Q: The target is biliverdin-producing heme oxygenase from Lichenihabitantaceae, or possibly one domain of it: MTSGLSSSSSAGRDQAESENAIQDTPHAALRRDTRAWHDRVEAGFAPFDLQQIDGLTGFLRRQAMAVLPLEHELDRMGICDLVPDWPQRRRGDALLADLEQLGSARPAPTAAIVLPSRLHALGALYVLEGSRLGGRVLARRVASSPDPRVRTAVRFLTHRLDKGWSTFLATLDAVPPTSAKLACLRDGATKAFSLFDTAPDEIAPRSGLVHFDNA

The starting minibinder is: GNEEIFEDILEEFEENAENLVERVRKALEKNKDLSEEEREELKRRKKKLIESIKYQSIDLLKKFIGPGSEPYQRELRKAYKRFLKKVDKL

Folding the sequences together gives this model.
């Protein structure tokens, strides 16, 4: 199973917006508004058998199709201004090291993403950071594999910052939850989820739920 | 087994919930001029984040353990309530 994305997943107008800010957190709003995307992406990752070399390789390559372009765009657009520990949150190198250990060719993501503001970027980062949840369970499952090449290919799944999720959520919660700002967060998160959504009949050449297509 | 899965999920929840309690403590120390209403709103916001993490953790228990997860969900909810009390005491 690929769990990681759980959801994902404020006189006159000014006072109403302020009262809304007091009643909902941006995290709660994002989790609610992206639940369907989270469920769709989770279902797409569920068929990979992580204890088999082909299953783990497929899982990691599909992760790479989203993680690598997302991290590239987050670097380019300067998310570190809002999230100072962003450099330590990158998992691309860990992911590539696992794939190399498994004997996989280097992934070549073709998708591009543009995040037009730092709030869009923060919404996209919500998806990336949320995808870590349950990683300890998945890593233990991989480490129990009968295949020695698989058992130690856990750099991506065990990559973490101490208290990283709650620290990120606190940053997200500091955003004033006006309708416009929540929309930016939601749009960025939706863009990120769409990169993880590589169902075989839509965009990715990924075939069969646990194997590549038989061409 | 299921106990190891529960321990992994509970530990992750506790690490994150404790961090949120500590962030409230630090914010109150740095902002001693807050009104009582402002202090309560800060606590309320962080309790909502702990609640969101609790729901995420319950979802993970259901996902990884399945139908047998109910006793583990109860234990997680007990831990959650302890963290709410920690915030309330600040």

A: All structures and outcomes here are computed predictions, with no experimental test behind them.

Q: What do Tyr55Glu and Gln56Glu, in the binder's second helix, do?

A: The design outperforms the start in silico and becomes the best design so far. Position 55 only grazes target Arg31 either way. Glu56 keeps the hydrogen bond to target Trp165 but loses contact with His27, Arg31 and Leu133. Elsewhere, binder Asp8 and Glu12 gain salt bridges to target Arg136, while Glu15 loses its own. Neither change can be credited alone.

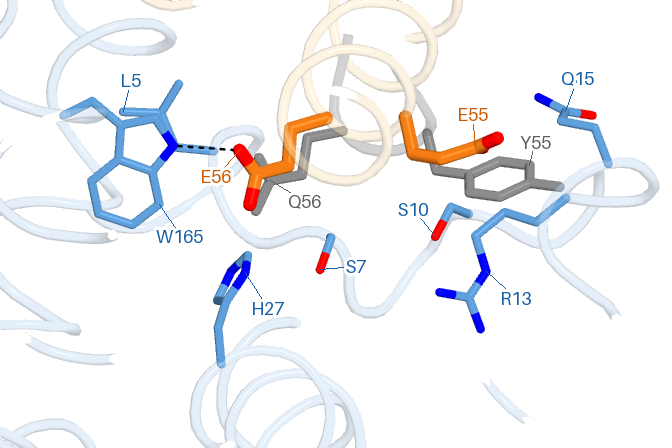
Gln56Glu and Tyr55Glu near target His27 and Trp165, with old side chains gray, new ones orange and target residues blue. Each close-up shows one of several predicted models, with close polar atoms joined by dashes; a bond that most other predictions lack is treated as absent in the text.

Q: And Ile5Val in the first helix, with Glu51Arg in the second?

A: It ranks about level with the best design so far, so neither is kept. The smaller valine still rests on target Val137, and position 51 has no lasting target contact with either charge.

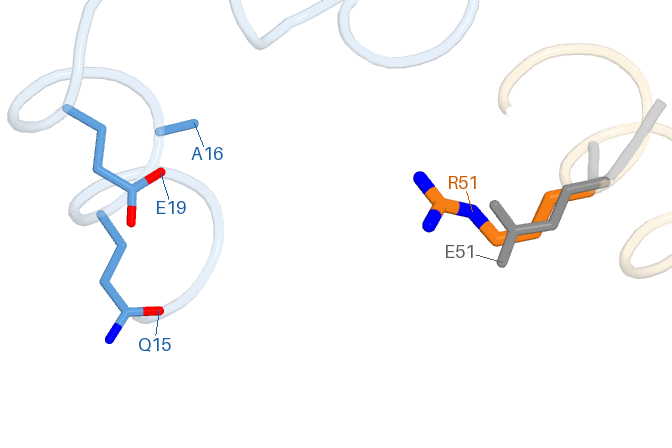
Glu51Arg with target Gln15, Ala16 and Glu19.

Q: What about Glu56Asp, plus Leu90Ser at the binder's tail?

A: The prediction is essentially unchanged. Asp56 retains the hydrogen bond to target Trp165 and adds a salt bridge to Arg31, but binder Asp8 and Glu12 lose theirs to target Arg136, perhaps offsetting it. Position 90 stays off the interface.

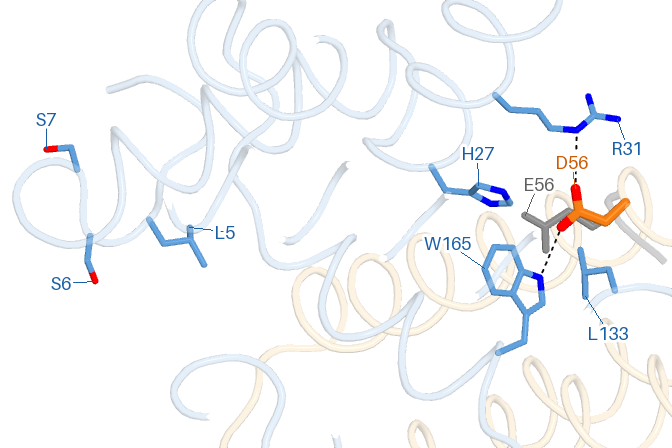
Glu56Asp with target His27, Arg31, Leu133 and Trp165.

Q: How do Asn16Thr in the first helix and Leu49Ala in the second fare?

A: They come out behind in the prediction. Asn16 hydrogen-bonds to target Ser166, including its backbone, whereas threonine merely lies against Ser166 and Trp165. Alanine gives up the leucine's packing against target His27, Leu169 and Asp173. Either loss could be responsible.

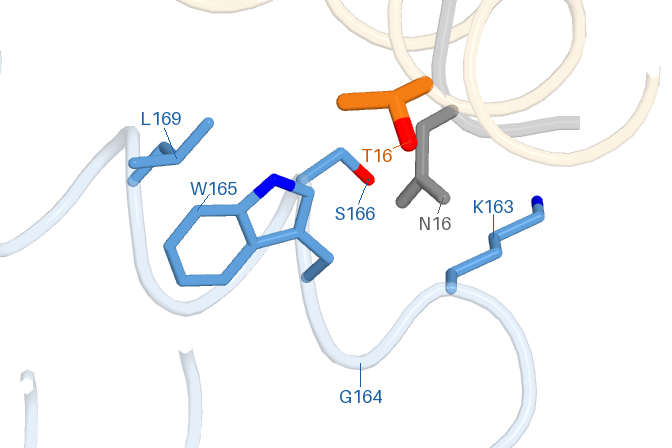
Asn16Thr with target Lys163, Trp165 and Ser166.

Q: What happens with Arg44Tyr and Lys54Arg, both in the second helix?

A: The ranking hardly moves. Neither position holds a steady contact with the target, before or after.

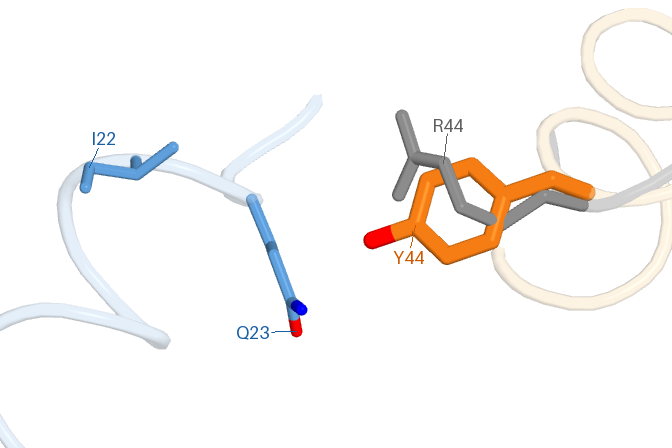
Arg44Tyr with target Ile22 and Gln23.

Q: And Glu56Lys with Leu60Arg, a turn further along?

A: This design ranks far worse, and no reliable bound arrangement is predicted. Glu56 had hydrogen-bonded to target Trp165, and Leu60 had nestled against Leu133 and Gly134. Long, positive side chains plausibly suit neither that nonpolar patch nor nearby target Arg31.

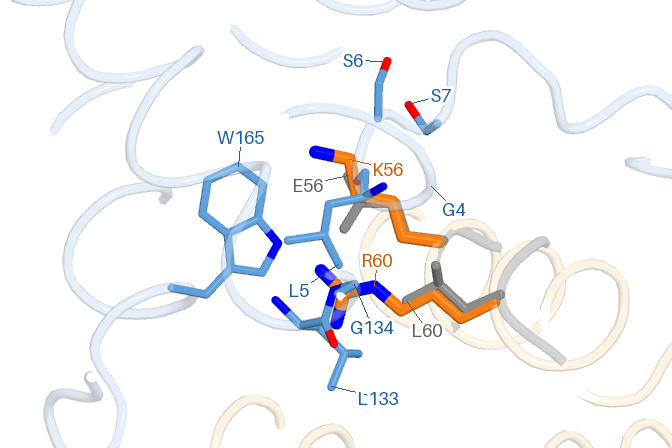
Glu56Lys and Leu60Arg, laid onto the earlier design's pose, with target Leu133, Gly134 and Trp165.

Q: What if Glu56Gln and Asp59Ser remove two acids from that helix?

A: The result is roughly a tie in silico. Gln56 keeps the hydrogen bond to target Trp165, and position 59 goes from no steady contact to brushing target Ser6. A negative charge seems optional at 56.

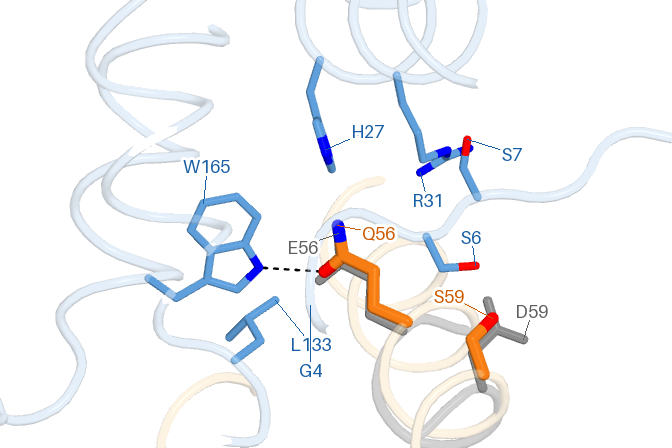
Glu56Gln and Asp59Ser with target Ser6, Arg31, Leu133 and Trp165.

Q: What do Asp8Glu and Asn19Asp do in the first helix?

A: The design ranks about the same. Glu8 keeps the salt bridge to target Arg136 but not to Arg140. Asp19 still hydrogen-bonds to target Ser166 and lets go of Thr167, which binder Arg23 picks up, possibly compensating.

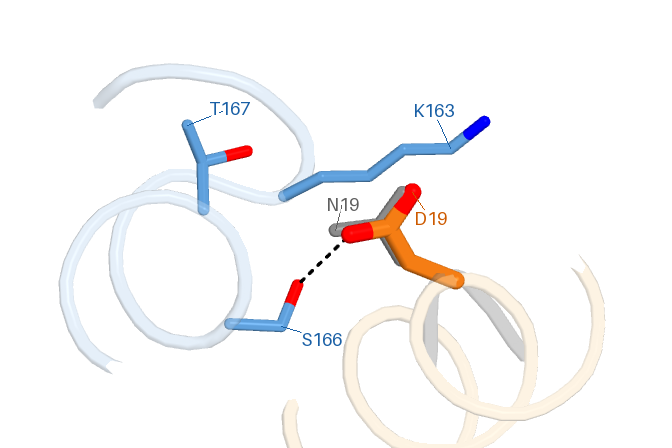
Asn19Asp with target Lys163, Ser166 and Thr167.

Q: How about Arg44Trp and Glu55Ser in the second helix?

A: It underperforms badly in silico, and no dependable pose emerges. The old contacts don't explain this: Arg44 had no steady partner, and Glu55 only skimmed target Arg31.

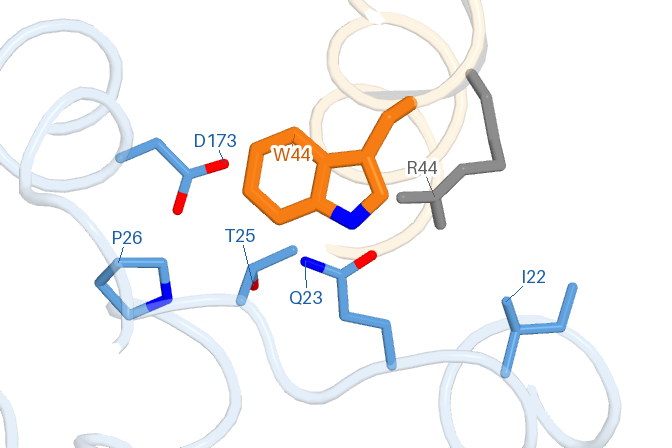
Arg44Trp, laid onto the earlier design's pose, with target Gln23, Thr25 and Asp173.

Q: And Asn16Leu in the first helix, with Arg45Met in the second?

A: The design comes out far behind in the prediction. Leu16 lies against target Trp165 and Ser166, but its side chain cannot hydrogen-bond. Met45 loses the arginine's salt bridge and hydrogen bond to target Asp173. Both replacements of Asn16 lose its bonds to Ser166 and rank worse, suggesting those bonds matter, though each has a companion change.

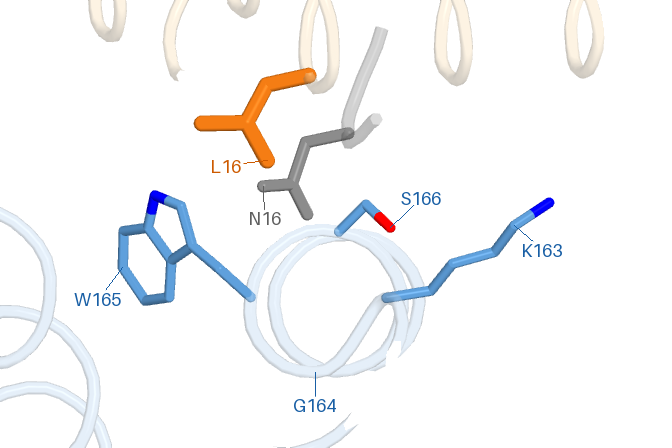
Asn16Leu with target Lys163, Trp165 and Ser166.

Q: What comes of Arg44Leu and Phe64Met in the second helix?

A: They make little difference to the ranking. Position 44 stays clear of the target, and methionine, long and nonpolar, covers target Val137 and Leu138 as phenylalanine does.

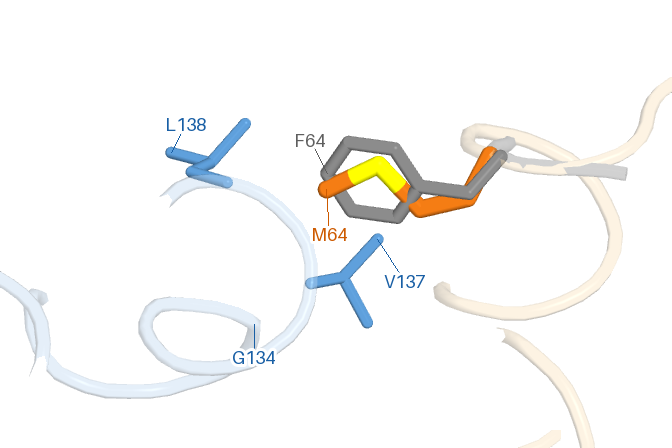
Phe64Met with target Gly134, Val137 and Leu138.

Q: What about Ile53Leu, in the same helix, with Glu56Asp?

A: Predicted performance stays about even. Ile53 sits against target Trp165 and Leu169, which leucine scarcely reaches. Asp56 again pairs with target Arg31, this time without bonding to Trp165, so that hydrogen bond appears dispensable here.

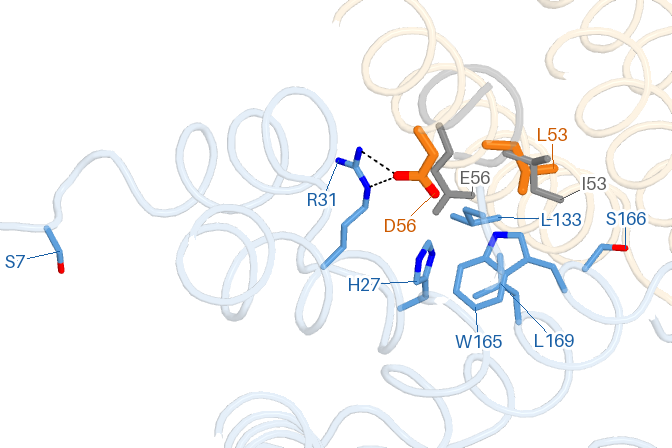
Glu56Asp and Ile53Leu with target Arg31, Leu133, Trp165 and Leu169.

Q: How do Leu20Phe in the first helix and Ser52Leu in the second fare?

A: The design ranks better and becomes the best design so far, so both carry forward. Phe20 keeps the contact with target Ser166 and extends to Leu169, which binder Leu49 no longer touches. Ser52 only grazed target His27, while leucine packs against His27 and Ala28. Larger nonpolar side chains probably fill the interface better, though their separate shares are unknown.

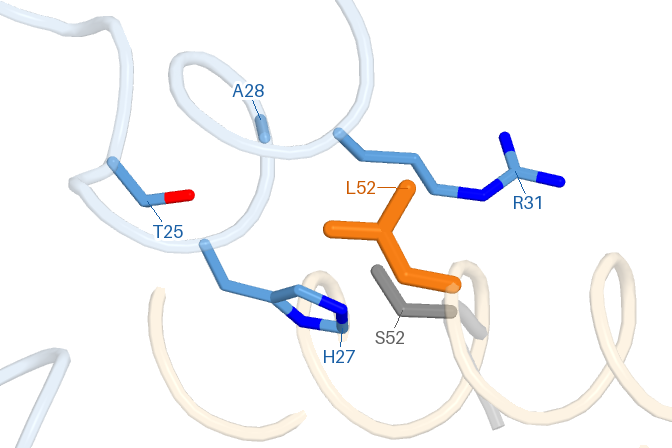
Ser52Leu with target Thr25, His27, Ala28 and Arg31.

Q: What do Asp8Lys in the first helix and Phe64Leu in the second do?

A: This design ranks much worse. Asp8's salt bridges to target Arg136 and Arg140 give way to a positive charge beside Arg136, which should repel it. Leu64 keeps target Val137 but misses Gly134 and Leu138. Both may contribute.

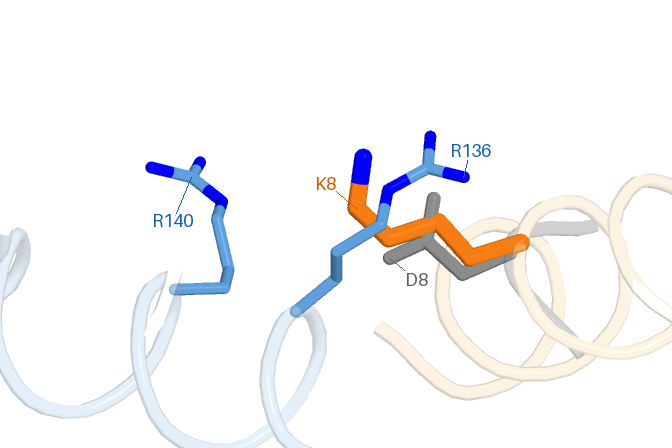
Asp8Lys with target Arg136 and Arg140.

Q: And Glu12Asp in the first helix, with Glu40Lys in the second?

A: It comes out about level in the prediction. Glu12 has no steady partner in the best design so far, and aspartate adds contact with target Leu133 to no evident benefit. Position 40 stays out of contact.

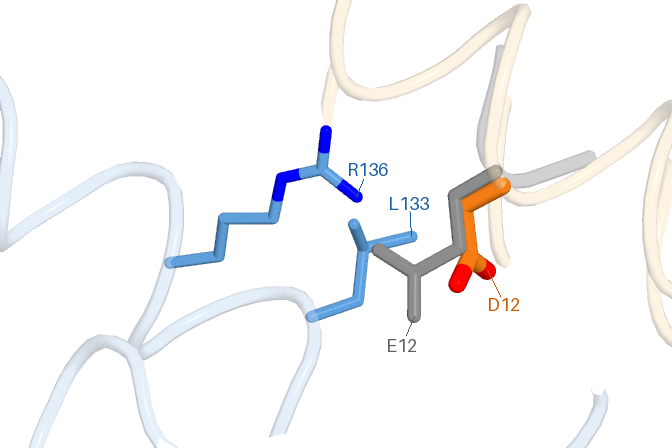
Glu12Asp with target Leu133 and Arg136.

Q: What happens with Arg23Glu in the first helix and Phe64His in the second?

A: The design underperforms in silico. Arg23 leans on target Ala170, whereas glutamate only brushes Ser166. The more polar His64 reaches just target Val137, as leucine did. Methionine also reached Leu138 and held level, hinting that covering this patch matters, although the change at 23 could share the blame.

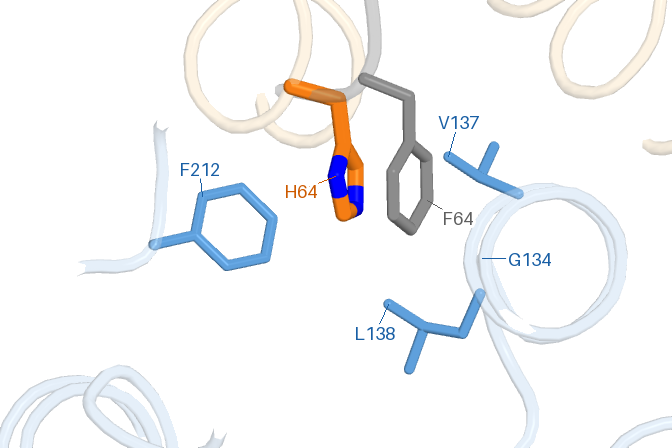
Phe64His with target Gly134, Val137 and Leu138.

Q: How about Glu4Asp in the first helix and Leu52Phe in the second?

A: The ranking is much the same, so neither is kept. Asp4 adds a salt bridge to target Arg140, which Glu4 only touched. Phe52 keeps target His27 and trades Ala28 for Arg31 and Leu169. Binder Glu56 and Leu60 shed contacts, perhaps cancelling those gains.

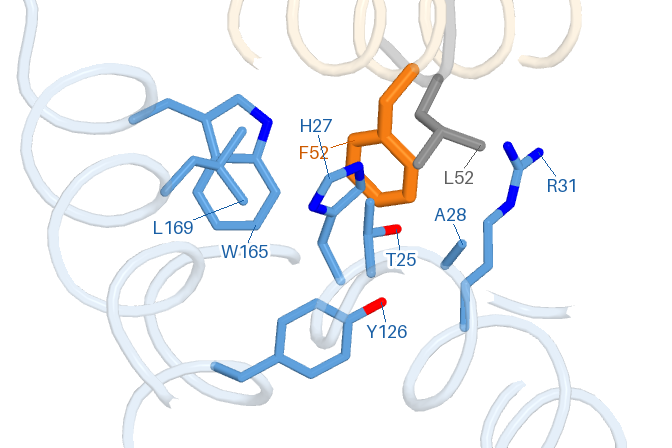
Leu52Phe with target His27, Ala28, Arg31 and Leu169.

Q: Which design is best overall?

A: The one carrying Leu20Phe, Ser52Leu, Tyr55Glu and Gln56Glu, which outperforms the start in silico and has a confidently predicted interface: GNEEIFEDILEEFEENAENFVERVRKALEKNKDLSEEEREELKRRKKKLIELIKEESIDLLKKFIGPGSEPYQRELRKAYKRFLKKVDKL

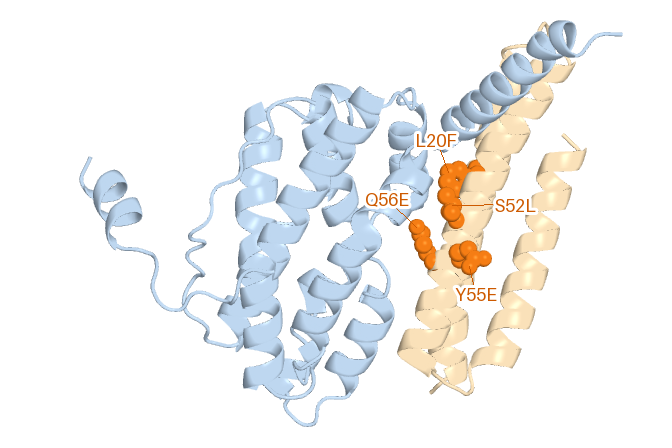
The final complex, with the target pale blue, the binder pale orange and side chains that differ from the start as orange spheres.

Q: What does this target want from a binder?

A: Since the changes came in pairs, each preference is an inference. In the binder's first helix, the predictions favor an acid at 8 facing target Arg136 and Arg140, asparagine at 16 and a hydrogen-bonding side chain at 19 for target Ser166, and phenylalanine at 20 reaching target Leu169.

In the second helix, they favor arginine at 45 and leucine at 49 by target Asp173, and leucine or phenylalanine at 52 against target His27. Position 56, beside target Trp165, accepts glutamate, aspartate or glutamine. Leucine at 60 and phenylalanine or methionine at 64 suit the target's nonpolar patch from Leu133 to Leu138.

The predictions argue against positive charges at 8, 56 and 60, replacing Asn16, stripping Arg23, Arg45 or Leu49 of their contacts, and leucine or histidine at 64. They also disfavor Trp44 combined with Ser55, a caution that even positions with little target contact may not be free to vary.